# Substitutions in an antibody Fv directed at ribosomal protein L33

The target is the bacterial 50S ribosomal protein L33.

Target sequence: MIEFYDVKSRSKVKVPEANIVKKKTTRKTKSGATQTRYQFVAEYNGMKLFKFINEETFNKATDIKEGK

Starting Fv, with heavy and light chains each numbered sequentially: VH: QVQLVESGGGVVRPGRSLRLSCAASGFTFSNYSMNWVRQAPGKGLEWVAYIYYDGDTKYYRDSVKGRFTISRDDSKNTLYLQMNSLRTEDTAVYYCARIHYYYDDDYLNILKMDVWGLGTTVTVSS VL: DIVMTQSPLSLSVTPGEPASISCRSSQSLSFDDVMVFLDWYLQKPGHSPQLLIYLASFRYSGVPDRFSGSGSGTEYTLKISRVEAEDVGVYYCMQRLHIPDTFGQGTKLEIK

Predicted structure:
Amino acid sequence: MIEFYDVKSRSKVKVPEANIVKKKTTRKTKSGATQTRYQFVAEYNGMKLFKFINEETFNKATDIKEGK
Amino acid sequence: QVQLVESGGGVVRPGRSLRLSCAASGFTFSNYSMNWVRQAPGKGLEWVAYIYYDGDTKYYRDSVKGRFTISRDDSKNTLYLQMNSLRTEDTAVYYCARIHYYYDDDYLNILKMDVWGLGTTVTVSS
Amino acid sequence: DIVMTQSPLSLSVTPGEPASISCRSSQSLSFDDVMVFLDWYLQKPGHSPQLLIYLASFRYSGVPDRFSGSGSGTEYTLKISRVEAEDVGVYYCMQRLHIPDTFGQGTKLEIK
């Protein structure tokens, strides 16, 4: 179970890992530096919930499918 | 181009009612949750009420609960605040604020007030 | 309710010098190791508030990189590396982890 902030209830909710994908997004900033962001994305009550995670958490989440 | 314009403020005696409106333009209003935030003269900011974009889930600060009703009409791109039983401590400039999701618009769970209206003044005095 | 306490309440800065504003919360605003539900707003004289920093450290679109935010738990800081005349106004921290959303008292920044 992983905690997300539910914007409707304004509270924490727990989502099973089976309903979560992990994402890695890379972009270049205006200065030319590479910015990488890591996310969990959950399906919950017909909504998508998201949160930022650090690289360590992304890499350790071997049982969570990687999304696009 | 994104714009919020409040109206409906005025000077009223305690115990009276006012209805504030917040007209939205330049974005798909029905996709956004909204806040009302107020500022008493010479004072700081105070959150008043929240409405989720479905129009049904609402939260209020305790001091206005039972007196104020937040609502929205997505067909008119308009947010409302019905203020009943007004008190002198409700005197403030009232702002509406759009709650925007962060950089990736597909995500709905990160709340920040990125666009604020110009404000409308409510004065409650004897 | 979470009490937000800002320090200092007033700040007078020579243009080009750095500025630092602190915000302390009565409870942790850290949702987890990364997500921290603390935002910073600037209210310029005669204007409505505008978002500067969200989630403690992310700059909102169009905010100059001289603004930076940091902190976790109960202690947060907004820094301006080189103050400019357009930075004058009142700065507010705000928490949105627990209802009711609450603001700090504000910090008025002026130019010497």

All structures and binding effects described here are computed predictions, not measurements.

## 1. Light D101F

The starting design serves as the first template. Its light Asp101, in CDR-L3, forms a salt bridge with target Arg10. Substituting phenylalanine gives a loss of predicted affinity, and the template is kept.

The ring still lies against target Arg10 but cannot balance its charge, which probably explains the loss. Hydrogen bonds from heavy Tyr50 and Tyr59 to the target backbone at Val7 and Ser9 also disappear.

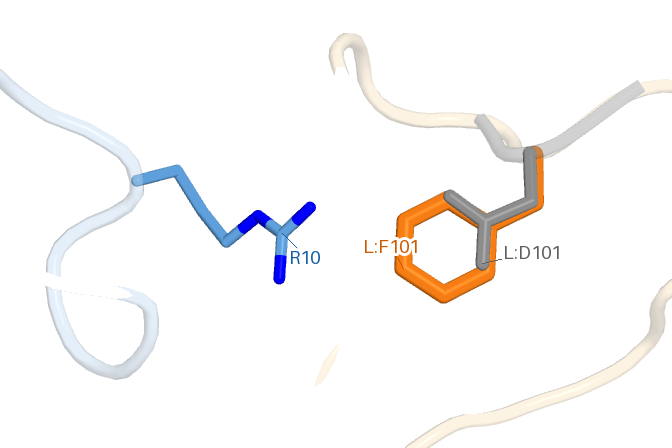
Light D101F beside target Arg10, with the old side chain gray, the new one orange and the target blue. These views use one predicted model apiece and draw its polar contacts as dashes; the discussion ignores those that don't recur across predictions.

## 2. Heavy T57W/Y102W/N109I

Heavy Thr57, in CDR-H2, rests against target Lys8, while heavy Tyr102 and Asn109, in CDR-H3, have no stable partner on the target. Set against the template, the variant's predicted binding is far inferior, and it is dropped.

The complex cannot be modelled reliably, so there are no new contacts to interpret. The added bulk may be hard to accommodate, but no single substitution can be blamed.

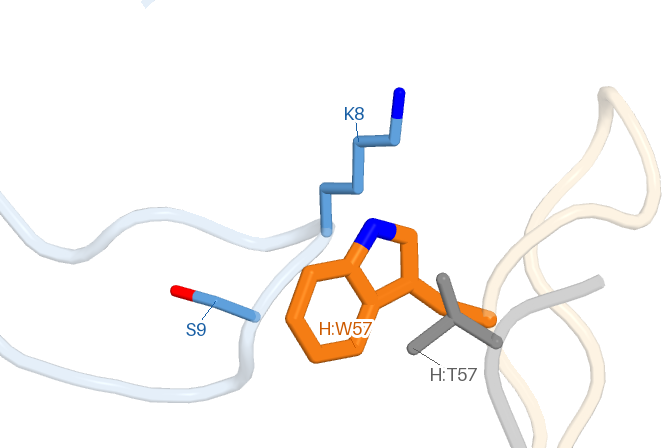
Heavy T57W with target Lys8 and Ser9.

## 3. Heavy N109L

Heavy Asn109, which makes no lasting target contact, is now changed alone to leucine, a nonpolar residue of similar size. In the prediction this looks like a step backward, and asparagine stays.

Leucine only grazes target Gln39 and Phe52, and heavy Tyr59 loses its hydrogen bond to the backbone of target Lys8. The variant seems to bury too little surface to repay that loss.

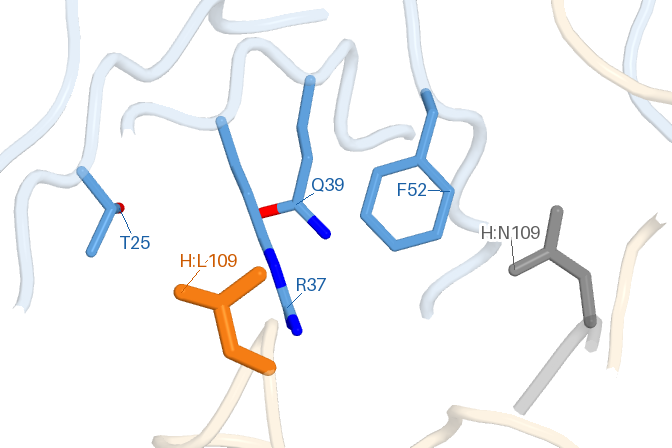
Heavy N109L with target Thr25, Arg37, Gln39 and Phe52.

## 4. Heavy N109F

The same unengaged heavy Asn109 becomes the larger, aromatic phenylalanine. The resulting Fv is predicted to be a looser binder than the template and is set aside.

The ring reaches target Phe50, yet the bond between heavy Tyr59 and target Lys8 is again missing. The shared loss suggests that a hydrophobic residue here disturbs the seating of CDR-H2, even when it finds a partner of its own.

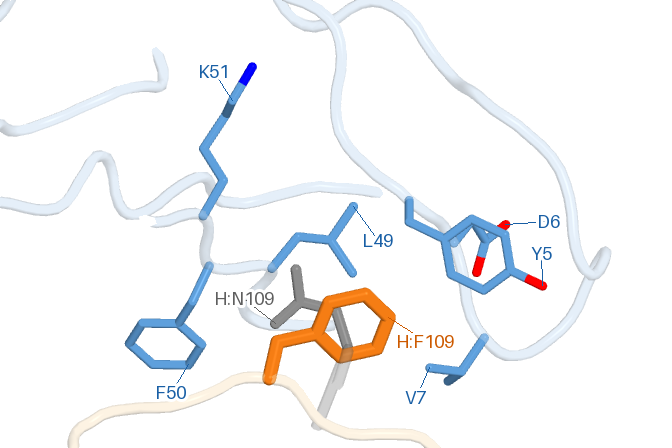
Heavy N109F with target Tyr5, Val7, Phe50 and their neighbours.

## 5. Light F31L/F37L/I99W

In CDR-L1, light Phe31 covers target Glu3, Phe4, Tyr5 and Lys12, and light Phe37 also meets target Tyr5. Light Ile99, in CDR-L3, lies against target Arg10. Versus the template, the variant is predicted to bind far worse and is rejected.

Both leucines touch only target Tyr5, while the tryptophan contacts target Arg10. The Fv shifts, losing CDR-H2 contacts with target Val7 and Lys8. Reduced aromatic coverage is a plausible cause, though it cannot be separated from the tryptophan's bulk.

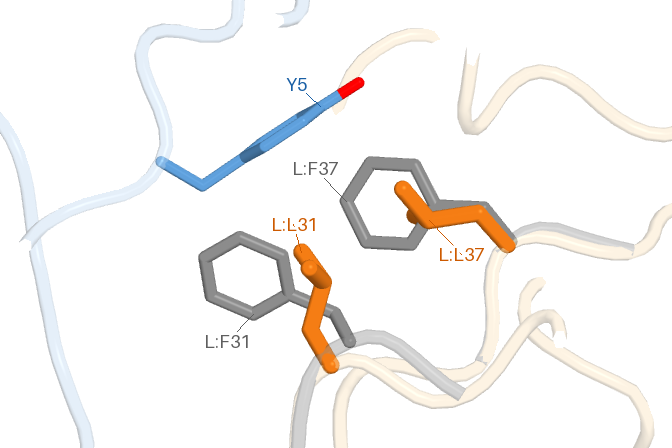
Light F31L/F37L with target Tyr5.

## 6. Heavy I99E

Heavy Ile99, a CDR-H3 residue without a persistent target contact, becomes a negatively charged glutamate. Computationally, the variant compares favorably with the template and replaces it.

Glutamate has no steady target partner either, so direct contact does not explain the gain. Elsewhere, heavy Tyr103 meets target Lys48, heavy Leu108 meets target Phe50, and light Leu97 gains a backbone hydrogen bond to target Tyr5. The substitution may reposition CDR-H3, or its charge may suit this basic target.

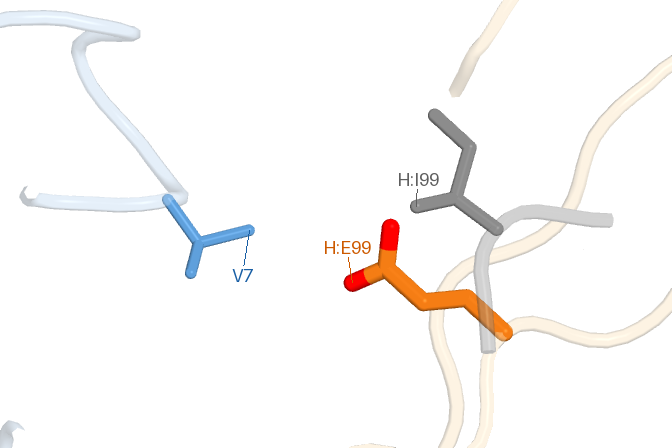
Heavy I99E with target Val7.

## 7. Light R96L

Light Arg96, in CDR-L3, makes a backbone hydrogen bond to target Arg10. Changing it to leucine lowers predicted affinity, so arginine is retained.

The hydrogen bond survives, and the contacts offer no explanation. Removing a positive charge near a target arginine might seem helpful, but the side chain may have a structural role within the Fv.

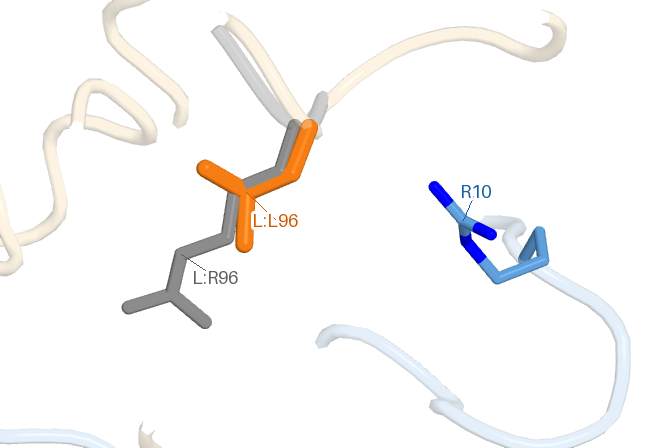
Light R96L with target Arg10.

## 8. Light V34W

Light Val34, in CDR-L1, sits against target Phe52, Ile53 and Asn54. When the tryptophan variant is set against the template, its modelled binding is inferior, and it is discarded.

Tryptophan touches the same residues as valine, and a new contact between heavy Tyr107 and target Gln39 does not compensate. The cause is unclear, but a small side chain appears sufficient for this patch.

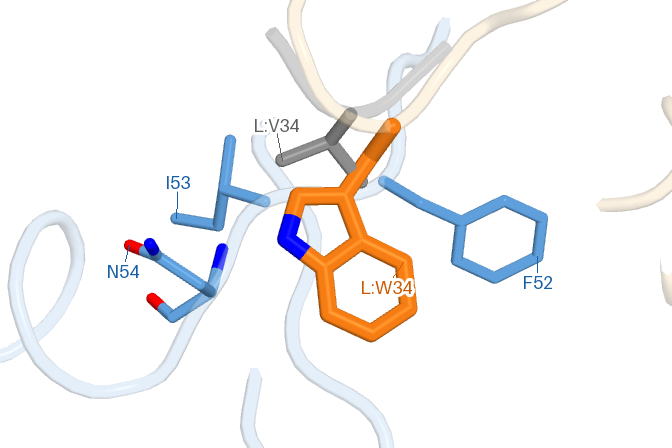
Light V34W with target Phe52, Ile53 and Asn54.

## 9. Heavy Y107G/L108I with light M35S

In CDR-H3, heavy Tyr107 lies along target Arg27 and hydrogen-bonds to it, while heavy Leu108 touches target Phe50 and makes a backbone hydrogen bond to target Gln39. Light Met35, in CDR-L1, contacts target Lys51 and Phe52. As modelled, the variant looks like a large step backward, and the template stands.

Glycine only skims the target, isoleucine moves to target Phe52, and serine has no stable contact. The Fv shifts, breaking the salt bridge from light Asp32 to target Lys51. Trimming the tyrosine and methionine probably removes support on the target's strands, although neither change is isolated.

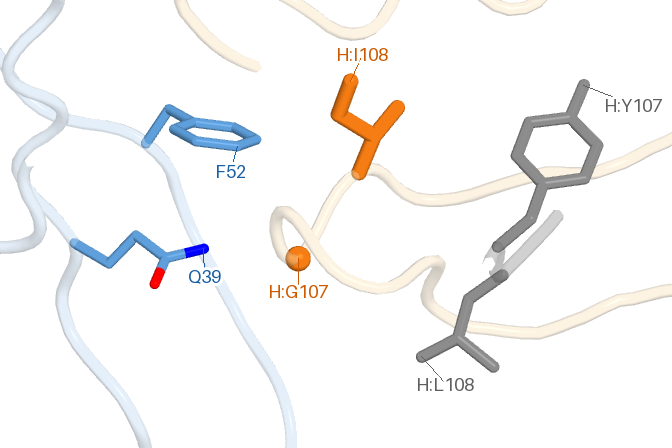
Heavy Y107G/L108I with target Gln39 and Phe52.

## 10. Light L55I

Light Leu55, in CDR-L2, leans on target Phe52 and is exchanged for its isomer. The resulting Fv is expected to bind about as tightly as the template, which remains unchanged.

Isoleucine keeps the same contact. This suggests that nonpolar surface matters more here than where the side chain branches.

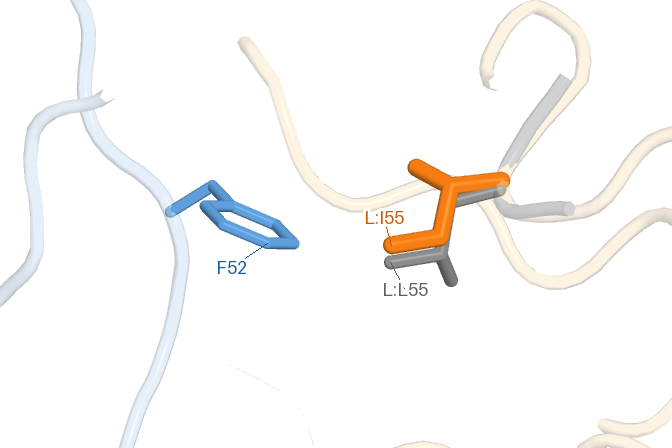
Light L55I with target Phe52.

## 11. Heavy Y52F/L108I with light I99M

Heavy Tyr52, in CDR-H2, contacts target Lys8. Heavy Leu108 touches target Phe50 and has its backbone hydrogen bond to target Gln39, and light Ile99 rests on target Arg10. Versus the template, the variant is predicted to bind better, and all three substitutions are carried forward.

Heavy Phe52 keeps target Lys8 and adds target Met47. Heavy Ile108 preserves leucine's interactions and also reaches target Val41, whereas light Met99 only brushes target Arg10. Heavy Asp106, heavy Asn109 and light Met35 gain contacts with target Thr25, Phe52 and Phe50, respectively, although light Leu97 loses its hydrogen bond. Broader hydrophobic contact with little change in size is a likely reason, but the credit belongs to the set.

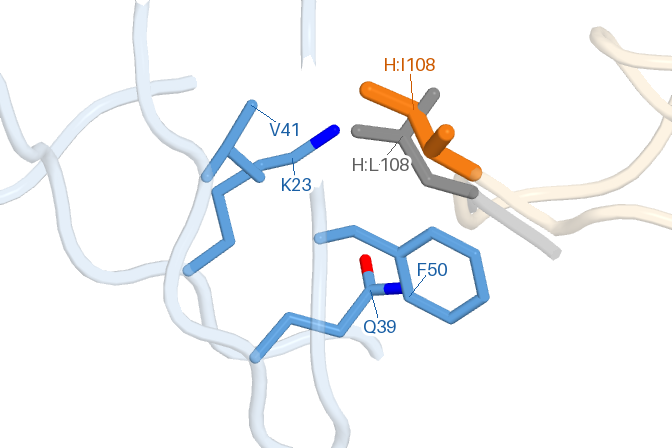
Heavy L108I with target Lys23, Gln39, Val41 and Phe50.

## 12. Light L97F

Light Leu97, in CDR-L3, lies against target Tyr5 and is enlarged to phenylalanine. Computationally, the variant compares very unfavorably with the template and is not adopted.

The new residue keeps target Tyr5, restores the backbone hydrogen bond to it and reaches target Lys12. These contacts do not account for so large a loss. The ring may instead crowd neighbouring light-chain residues.

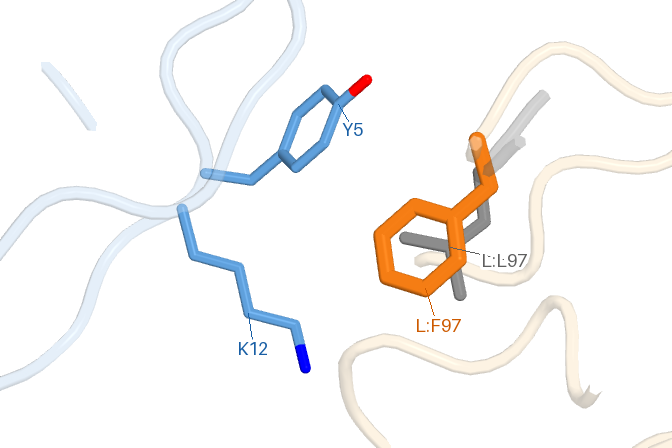
Light L97F with target Tyr5 and Lys12.

## 13. Heavy Y107G/N109L with light L97F

Heavy Tyr107 hydrogen-bonds to target Arg27 and, like heavy Asn109 in this template, touches target Phe52. Light Leu97 contacts target Tyr5. The combination gives a large loss of predicted affinity and is dropped.

Glycine makes only glancing contact, heavy Leu109 lies against target Tyr5 and Val7, and light Phe97 meets target Tyr5 and Lys12. The Fv moves, and heavy Tyr59 and Tyr101 lose their hydrogen bonds to the target backbone. Heavy N109L and light L97F are each unfavorable alone, so the glycine's share is uncertain, though both variants containing it shift on the target.

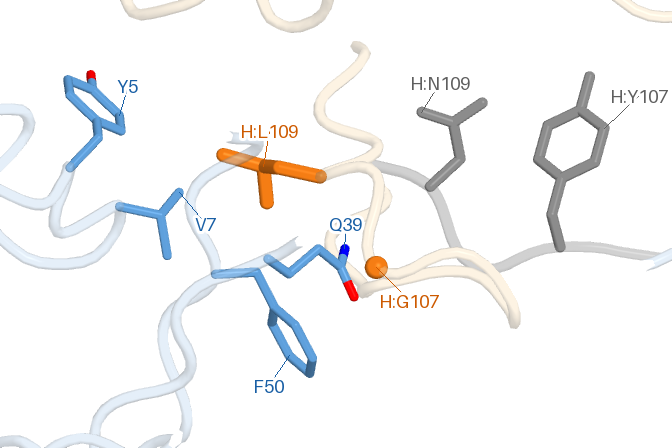
Heavy Y107G/N109L with target Tyr5, Val7, Gln39 and Phe50.

## 14. Heavy F52W with light M99F/D101F

Heavy Phe52 contacts target Lys8 and Met47. Light Met99 brushes target Arg10, with which light Asp101 forms its salt bridge. Set against the template, the variant shows far inferior predicted binding and is rejected.

Tryptophan adds target Val7, and both new phenylalanines meet target Arg10, which now pairs with heavy Glu99. Heavy Asp106 and Tyr107 lose their packing against target Thr25 and Arg27. The replacement salt bridge apparently cannot offset the combined effect of added bulk and the missing aspartate.

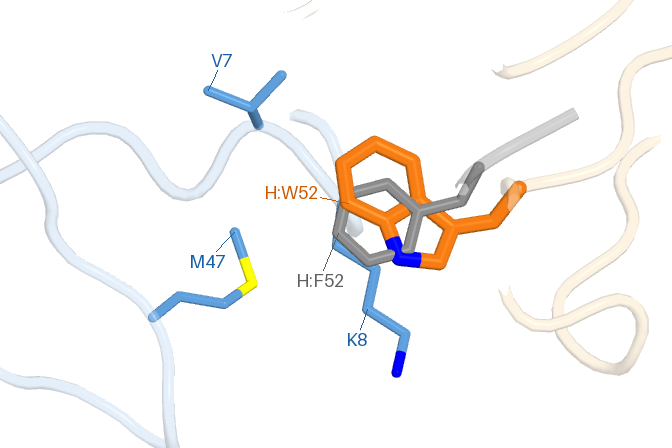
Heavy F52W with target Val7, Lys8 and Met47.

## 15. Light M99F

Light Met99, in marginal contact with target Arg10, now becomes phenylalanine alone. The prediction makes this look like a step backward, and methionine stays.

The ring engages target Arg10 more fully, but heavy Tyr107 and Asn109 lose target Phe52, and heavy Ile110 loses target Val7. An aromatic residue here may gain local contact at the expense of fit elsewhere, consistent with the earlier combinations carrying tryptophan or phenylalanine at this position.

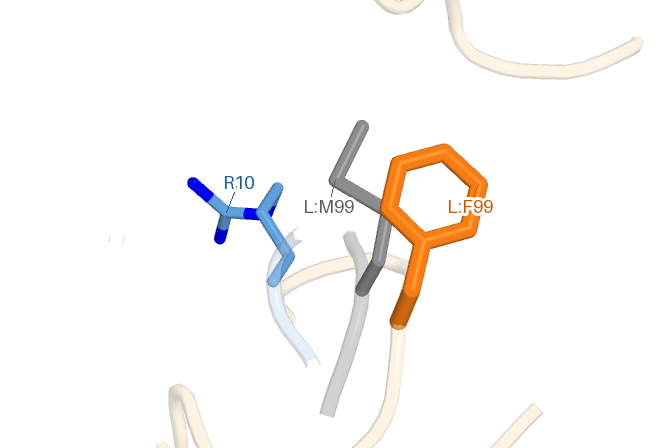
Light M99F with target Arg10.

## 16. Light R96L/L97F/D101F

Light Arg96 and Asp101 hold target Arg10 by a backbone hydrogen bond and a salt bridge, respectively, and light Leu97 touches target Tyr5. In computed binding, the variant falls far short of the template, which is kept.

Light Leu96 preserves the hydrogen bond, light Phe97 contacts and hydrogen-bonds to target Tyr5, and light Phe101 rests on target Arg10. Heavy Glu99 again takes over the salt bridge, while heavy Ile108 loses its backbone bond to target Gln39. Each substitution is unfavorable alone, and they do not appear to rescue one another.

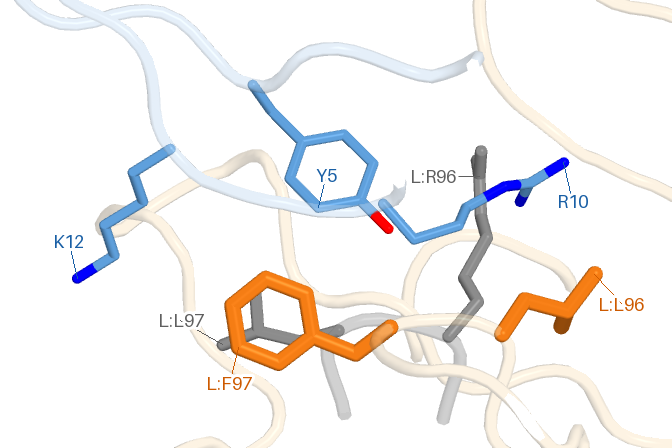
Light R96L/L97F with target Tyr5, Arg10 and Lys12.

## What the predictions favor

The best design is variant 11, which carries heavy Y52F/I99E/L108I and light I99M. Its interface is modelled with confidence, and it is predicted to bind far better than the starting Fv.

Final sequence: VH: QVQLVESGGGVVRPGRSLRLSCAASGFTFSNYSMNWVRQAPGKGLEWVAYIFYDGDTKYYRDSVKGRFTISRDDSKNTLYLQMNSLRTEDTAVYYCAREHYYYDDDYINILKMDVWGLGTTVTVSS VL: DIVMTQSPLSLSVTPGEPASISCRSSQSLSFDDVMVFLDWYLQKPGHSPQLLIYLASFRYSGVPDRFSGSGSGTEYTLKISRVEAEDVGVYYCMQRLHMPDTFGQGTKLEIK

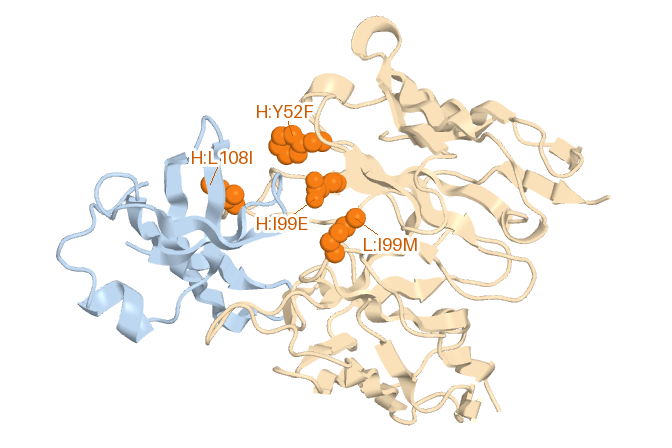
The final complex, with the target pale blue, the binder pale orange and side chains that differ from the start as orange spheres.

The predictions favor acidic partners for the target's basic residues: heavy Asp54 for Lys8, light Asp32 for Lys51 and light Asp101 for Arg10, although only the last is tested directly. Aromatic light Phe31 and Phe37 cover target Tyr5. Heavy Tyr59, Tyr101 and Tyr107 supply hydrogen bonds to the target backbone at Lys8 and Lys48 and to target Arg27.

The target's hydrophobic patch of Val41, Phe50 and Phe52 is met mainly by nonpolar side chains, namely heavy Ile108 and Ile110 and light Val34, Met35, Leu55 and Phe58. Isoleucine serves about equally well at light 55. The predicted gains come from glutamate at heavy 99 and, as a group, conservative changes at heavy 52, heavy 108 and light 99.

The predictions disfavor aromatic residues at light 34, 97, 99 and 101, hydrophobic replacements for heavy Asn109, and leucine at light 96. Shrinking heavy Tyr107 or light Phe31, Met35 or Phe37 also looks unfavorable, though that evidence comes only from combinations. Against this target, an added local contact often counts for less than preserving the fit of the other loops.